Interviewer: What surface of the target does this binder cover?

Designer: A stretch of loops and strand segments, mixing acidic and hydrophobic side chains, on an MD-2-related lipid-recognition domain-containing protein from Dendroctonus ponderosae. The complexes are computed models, and every outcome is a prediction rather than a measurement.

Interviewer: The target's sequence is: MFAHWKVVLCLVFVQASPGYSNELFDFIECGGDPVQSVTIDDCSAVPCTFQFGRTYHVQIKPEYINPEVDNAPISLGILQYGAYFEQNVTVNNPCVFGCPITTRLEYPEFDLHFNVSSRLVQLPSIMRIESSYLNGGTSSVGFCIEMDTTITN

The first template, a 68-residue minibinder with two helices, is: MSSSGPKSLSAAQVLRAYRRLAANYARKFEREEERLAAGGDPEEVLEEMRRIRDSFEDKVRKLLARLQ

In silico complex, binder last:
């Protein structure tokens, strides 16, 4: 009886510890709705270092999405020399919340994978991640974040 | 610890991250000020500002926990 209770308490405390997140803090919101959190696997601190040809997983949680949104495509790019170089992005389901979005969603989560093009130059760069909220023929910036990054071989 | 903890950050990294965080949260408060000026319900604006404050305090606490 007591051993069962101690095991339960241990698992709860371990799983609930907030100090284990690789949450990133050093990013700029460049438009659209506020962003609650950003996590990139293999990056514990900005600037993130990305290697050519590797695939990285990004999780972005905006504060909310307001209706009406028919779709929310995501673009990820690297800014070099004042130009935006869009990267190949595989989005696990840009409408996992169920599109069209007809009611306000709180803290929805976007999951995406991207691969870094070898056509980029090895420079300190800026990565921009932006979602466009589509409603009929209208498009608006859903959210936008920018962060410093280093592209390497 | 049940998992390898997040990598610790230097003081310089924490200060830079704090500046970004504070700027982003200043924008969140500014949006609520604009909503109030545009005729938003004062009670709803105040509730959201309290939520933003609590969120900022939580983020700062998490960031400081990363300090070396």
């Amino acid at each position: 009886m007591f051993a069962h209770w101690k095991v339960v308490l241990c698992l709860v405390f371990v799983q609930a510890s907030p100090g284990y997140s690789n949450e990133l803090f050093d990013f700029i919101e460049c438009g659209g709705d506020p962003v609650q959190s950003v996590t990139i696997d293999d990056c514990s601190a900005v600037p993130c270092t990305f290697q050519f040809g590797r695939t990285y997983h990004v999780q972005i949680k905006p504060e909310y999405i307001n209706p009406e949104v028919d779709n929310a495509p995501i673009s990820l790019g690297i800014l070099q020399y004042g130009a935006y170089f869009e990267q190949n992005v595989t989005v696990n389901n840009p409408c996992v919340f169920g599109c069209p979005i007809t009611t306000r969603l709180e803290y929805p989560e976007f999951d995406l994978h991207f691969n870094v093009s070898s056509r980029l130059v090895q420079l300190p760069s800026i990565m921009r991640i932006e979602s466009s909220y589509l409603n009929g023929g209208t498009s608006s910036v859903g959210f936008c974040i920018e962060m410093d990054t280093t592209i390497t071989n | 610890m049940s998992s390898s903890g997040p990598k610790s950050l230097s003081a310089a990294q924490v200060l830079r991250a704090y500046r970004r965080l504070a700027a982003n949260y200043a924008r969140k408060f500014e949006r609520e000020e604009e909503r109030l000026a545009a005729g938003g319900d004062p009670e709803e604006v105040l509730e959201e500002m309290r939520r933003i404050r609590d969120s900022f305090e939580d983020k700062v606490r998490k960031l400081l926990a990363r300090l070396q």

Each trial is compared with the template, the best design so far. The first swaps binder Lys59 to Gly in helix 2. The lysine lies against target Glu23, Phe25 and Gln36, with a salt bridge to Glu23 and a hydrogen bond to Gln36's backbone. Does binding get worse or better?

Designer: Far worse, the model predicts, with no dependable placement for the binder. Glycine removes all those side-chain contacts and may also loosen the helix.

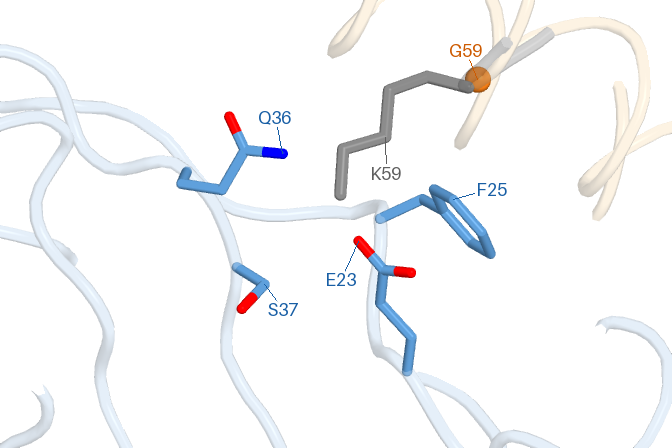
Lys59 to Gly, overlaid on the template's pose, with the old side chain gray, the new residue orange, and target Glu23, Phe25 and Gln36 blue. Here and below, any dashes link polar atoms that lie close in one sampled model; some don't hold up in repeat predictions, and the text doesn't count them.

Interviewer: In helix 1, binder Arg16 forms salt bridges with target Asp26 and Asp148. Is Arg16 to Ile a gain-of-binding swap?

Designer: No, predicted binding falls sharply, and no convincing complex emerges. The two aspartates probably need a long, positive partner, and isoleucine is short and uncharged.

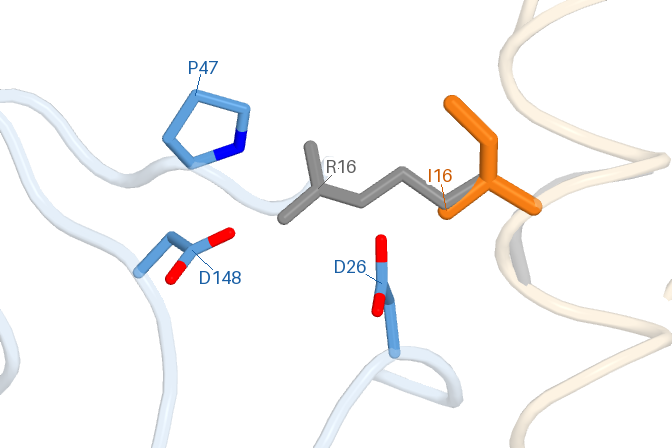
Arg16 to Ile, overlaid on the template's pose near target Asp26 and Asp148.

Interviewer: Next come Ser3 to Val, Arg51 to His and Arg66 to His. Ser3, in the opening loop, grazes target Tyr20. In helix 2, Arg51 hydrogen-bonds to target Tyr107, and Arg66 to the backbone of target Glu23 and Ser44. Would these swaps mature affinity?

Designer: No, they erode predicted affinity. Val3 has no lasting contact, His51 brushes target Glu63 and Tyr107, and His66 rests on target Phe25. Binder Lys59 also stops packing against target Glu23. The lost hydrogen bonds may matter, but no single swap can be blamed.

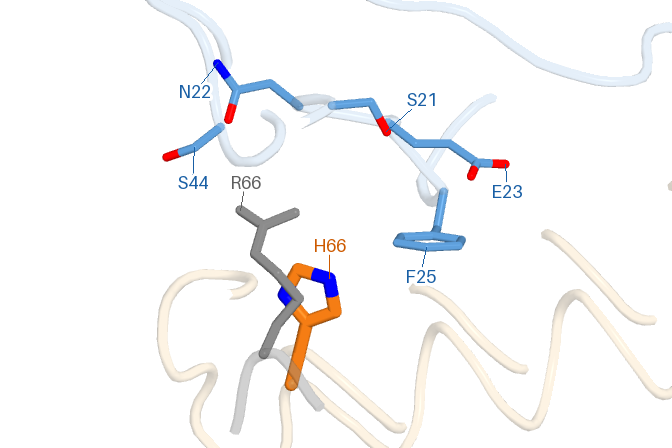
Arg66 to His beside target Glu23, Phe25 and Ser44.

Interviewer: Binder Pro6, in the loop, rests on target Gly19, while Lys59 and its helix neighbor Leu63 share target Phe25. Does the design bind better with Pro6 to Arg, Lys59 to Arg and Leu63 to Ile?

Designer: No, it is predicted to bind far worse, without a reliable pose. The helix swaps preserve charge or hydrophobicity, so shape may matter there, though the loop swap could also be responsible.

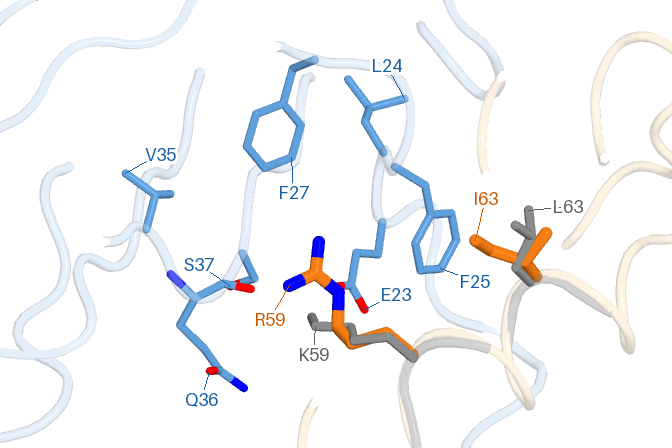
Lys59 to Arg and Leu63 to Ile, overlaid on the template's pose near target Glu23, Phe25 and Gln36.

Interviewer: Binder Ser2, in the loop, has no regular partner. Would Ser2 to Ile strengthen the grip?

Designer: No, modelled binding stays roughly where it was. Isoleucine finds no partner either, so its hydrophobic surface presumably goes unused.

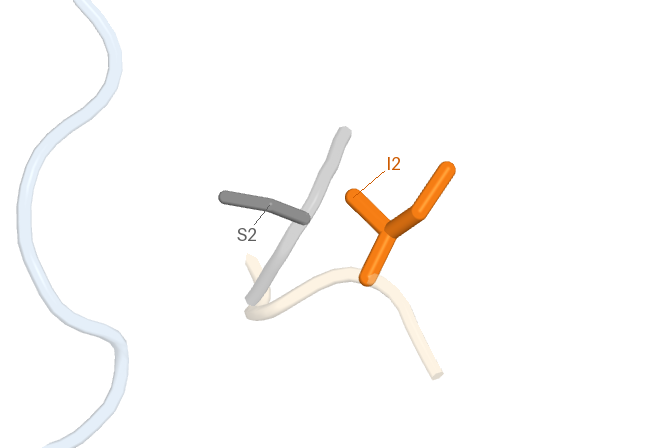
Ser2 to Ile, with the template overlaid on the new pose and no target residue nearby.

Interviewer: Binder Arg51 has that hydrogen bond to target Tyr107. Is binding worse or better with Arg51 to Lys alone?

Designer: Most likely neither, by the prediction. Lysine keeps the charge but holds no steady contact, suggesting that the bond is dispensable.

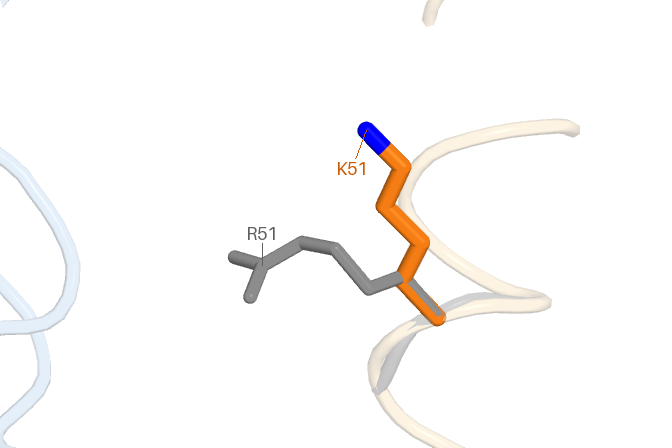
Arg51 to Lys, with the template overlaid on the new pose and no target residue nearby.

Interviewer: Now Met1 to Trp, Arg20 to Asn and Arg66 to Tyr. Met1 has no lasting contact, and Arg66 bonds to target backbone. Arg20, in helix 1, lies against target Asp26 and Ile28 and pairs with both Asp26 and Asp148. Does this variant gain binding?

Designer: No, it is expected to lose binding. Trp1 stays free, and Asn20 hydrogen-bonds to target Asp26 and still meets Ile28, but the salt bridges vanish. Tyr66 contacts target Tyr20 and Phe25, bonding to Tyr20's backbone, while binder Lys59 again loses its packing against target Glu23. Neutral contacts may be poor substitutes on an acidic surface, though the swaps aren't separated.

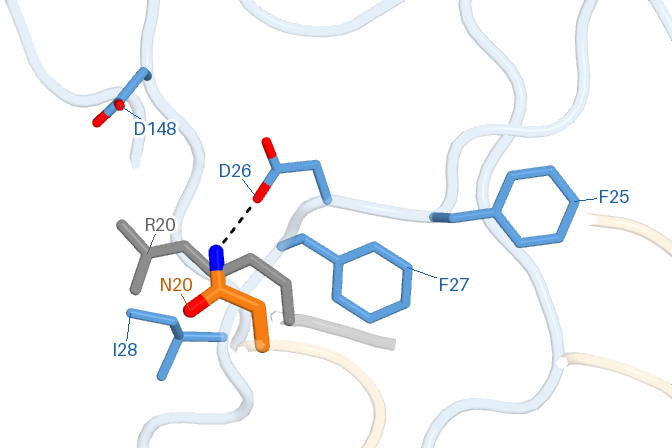
Arg20 to Asn beside target Asp26, Ile28 and Asp148.

Interviewer: Binder Arg16 and Arg20 share the target aspartates, and Lys59 pairs with target Glu23. Would Arg16 to Lys, Arg20 to Ile and Lys59 to Ala mature affinity?

Designer: No, computed affinity drops steeply, and the binder's position becomes uncertain. Removing two positive charges is a plausible cause. Whether lysine alone could serve at position 16 remains open.

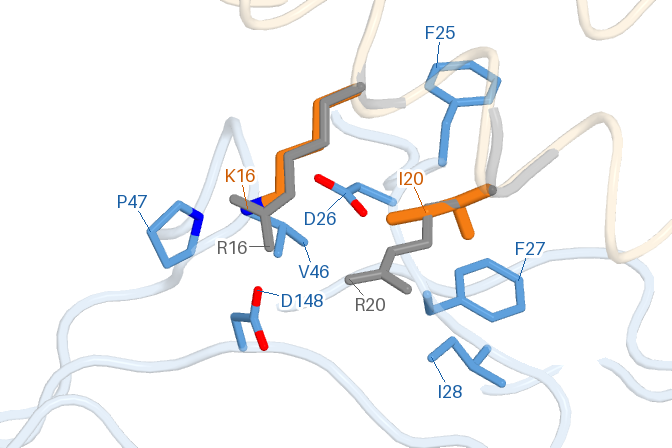
Arg20 to Ile and Arg16 to Lys, overlaid on the template's pose near target Asp26, Ile28 and Asp148.

Interviewer: Does it bind better with just Arg20 to Glu, changing one partner of target Asp26 and Asp148?

Designer: No, far worse in the prediction, with no trustworthy pose. A negative charge facing two aspartates probably turns attraction into repulsion.

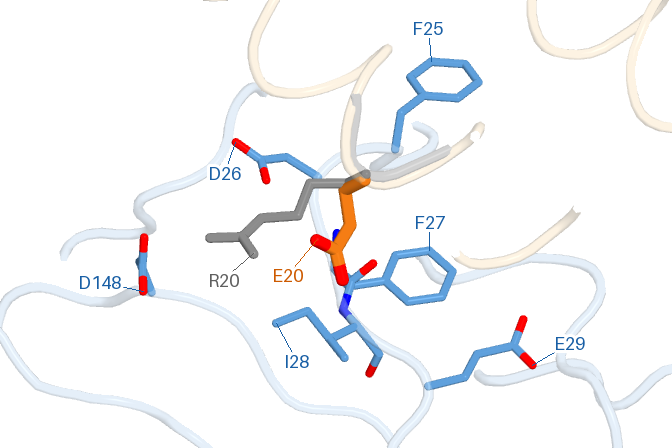
Arg20 to Glu, overlaid on the template's pose near target Asp26, Ile28 and Asp148.

Interviewer: Binder Ala17, in helix 1, sits against target Asp26. Would Ala17 to Arg tighten the grip?

Designer: No, the predicted grip weakens greatly, and no clear docking emerges. The charge looks suitable, but this spot probably lacks room for arginine. The starting design is still the template.

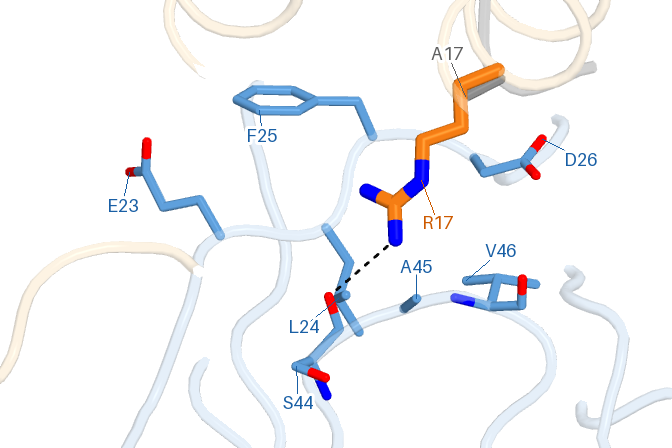
Ala17 to Arg with target Phe25, Asp26 and Ala45.

Interviewer: Next are Pro6 to Gln, Ile52 to His and Lys62 to Arg. Pro6 touches target Gly19. In helix 2, Ile52 has no steady partner and Lys62 leans on target Phe25. Worse or better?

Designer: Better, the model predicts, so all three enter the template. Gln6 skims target Tyr20 and Ser21, and His52 skims target Pro34. Arg62 keeps the Phe25 contact and gains a salt bridge to target Glu23, which binder Lys59 releases. Binder Tyr25 gains a hydrogen bond to target Glu63, while binder Arg31 leaves target Pro34. Arginine's reach may let it serve both ring and acid, but the credit belongs to the set.

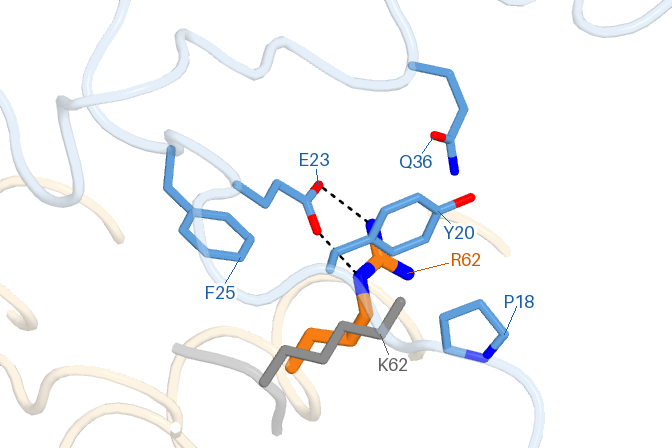
Lys62 to Arg beside target Glu23, Phe25 and Gln36.

Interviewer: In this template, binder Leu9 in the loop brushes target Ser44 and Ala45. Is Leu9 to Val a gain-of-binding swap?

Designer: No, it loses predicted binding. Valine keeps no steady contact, perhaps because it is shorter, although so light a contact hardly explains the loss.

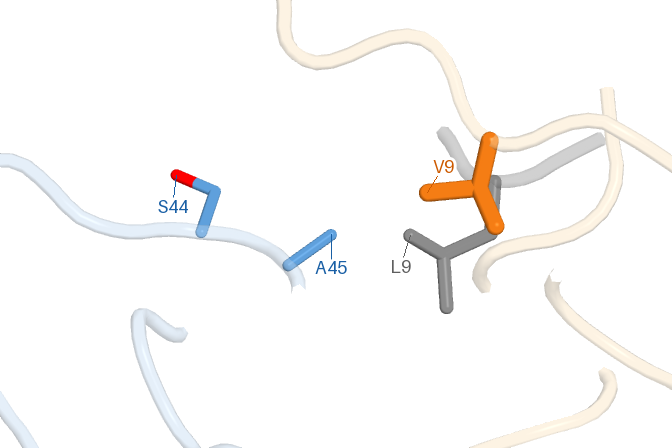
Leu9 to Val near target Ser44 and Ala45.

Interviewer: Binder Lys28, in helix 1, forms a salt bridge with target Glu29 and lies against target Pro34. Would Lys28 to Thr mature affinity?

Designer: Yes, predicted affinity rises greatly, and Thr28 joins the template. It only grazes target Pro34, but binder Lys59 now pairs with target Glu63, which loses its hydrogen bond to binder Tyr25. The smaller side chain may let the helices settle more favorably, outweighing the lost salt bridge.

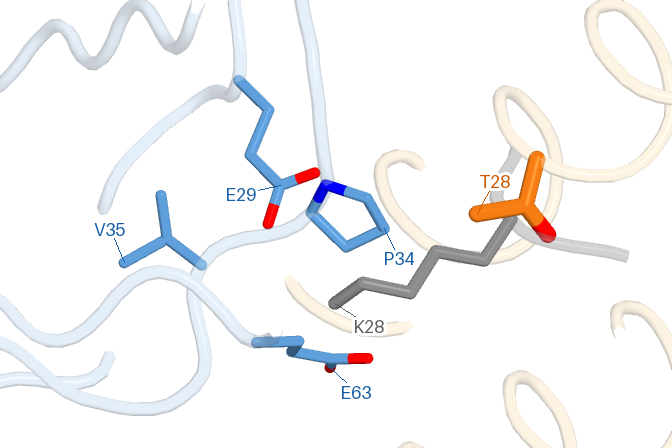
Lys28 to Thr beside target Glu29, Pro34 and Glu63.

Interviewer: Binder Ser3 now has no lasting contact. Does the design bind better with Ser3 to Pro?

Designer: No, about the same in the model. Proline is equally unengaged, so stiffening this spot seems unimportant. The template keeps serine.

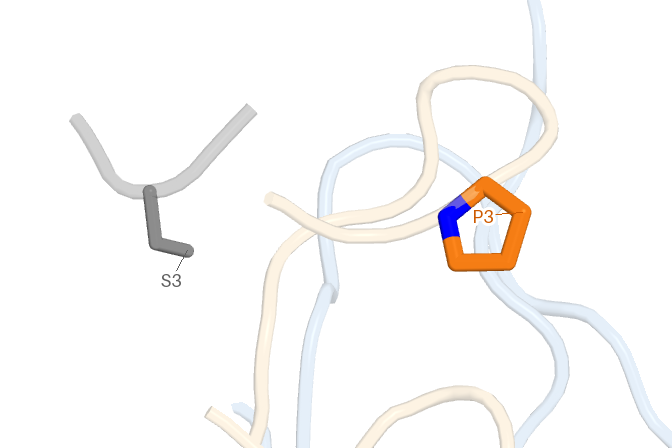
Ser3 to Pro, with the template overlaid on the new pose and no target residue nearby.

Interviewer: Binder Lys7, also in the loop, just reaches target Ser21. Would Lys7 to Leu strengthen the grip?

Designer: No, expected binding hardly moves, and the template stands. Leucine makes the same glancing contact, so the charge probably contributes little.

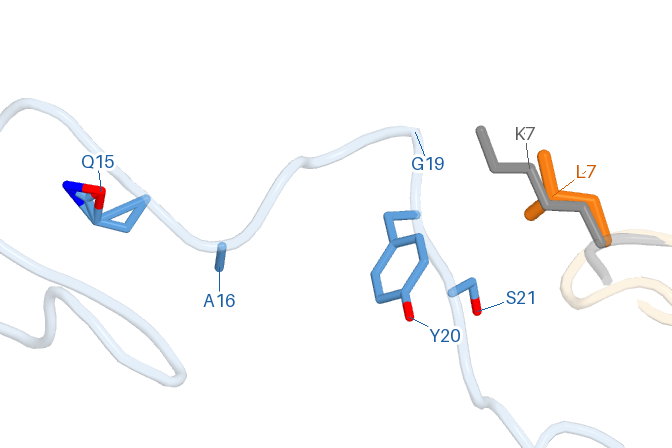
Lys7 to Leu near target Gly19, Tyr20 and Ser21.

Interviewer: In helix 1, take Leu21 to Val, Asn24 to Ile and Arg27 to Tyr. Leu21 grazes target Phe25. Asn24 lies against target Ile28 and Glu29 and hydrogen-bonds to the backbone of Phe27 and Glu29. Arg27 holds that glutamate by both backbone and charge. Worse or better?

Designer: Far worse, by the prediction, and the binder shifts. Val21 brushes target Val96, Ile24 meets target Thr90, Val91 and His113, and Tyr27 rests on Thr90. Binder Lys59 loses target Gln36 and Glu63. The backbone bonds probably help align the helix, and isoleucine's side chain cannot make them, though no swap is isolated here.

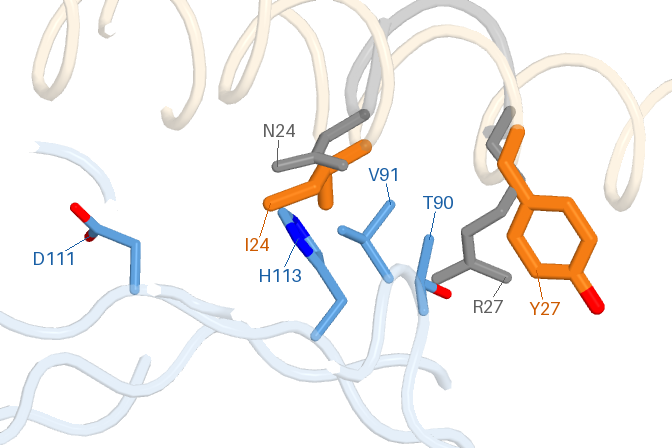
Asn24 to Ile and Arg27 to Tyr near target Thr90, Val91 and His113, with the template overlaid on the new pose.

Interviewer: Which design is best overall?

Designer: The one carrying Pro6 to Gln, Lys28 to Thr, Ile52 to His and Lys62 to Arg. Its predicted binding is far better than the start's, with a confidently modelled interface. Its sequence is: MSSSGQKSLSAAQVLRAYRRLAANYARTFEREEERLAAGGDPEEVLEEMRRHRDSFEDKVRRLLARLQ

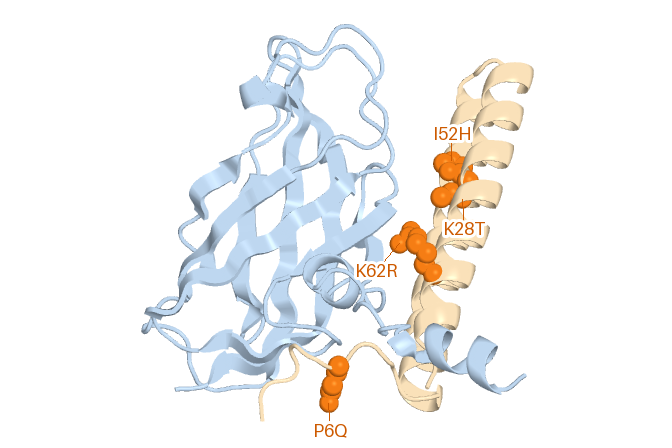
The final complex, with the target pale blue, the binder pale orange and the changed side chains as orange spheres.

Interviewer: So what does this target want from a binder?

Designer: The predictions favor well-placed positive side chains. On helix 1, that means Arg16 and Arg20 at the target's Asp26 and Asp148 patch, a small Ala17 beside them, and Asn24 and Arg27 donating hydrogen bonds to target backbone. At position 28, they prefer threonine to lysine.

On helix 2, they favor Lys59 reaching target Glu63, Arg62 pairing with target Glu23, hydrophobic Leu63 against target Phe25, and Arg66 bonding to target backbone. His52 rests on target Pro34, though its value, like that of positions 62, 63 and 66, is seen only in combined swaps.

They disfavor stripping or reversing the central charges, crowding position 17, shortening Leu9, and trading backbone hydrogen bonds for hydrophobic contact. The single swaps at loop positions 2, 3 and 7 offer no predicted gain.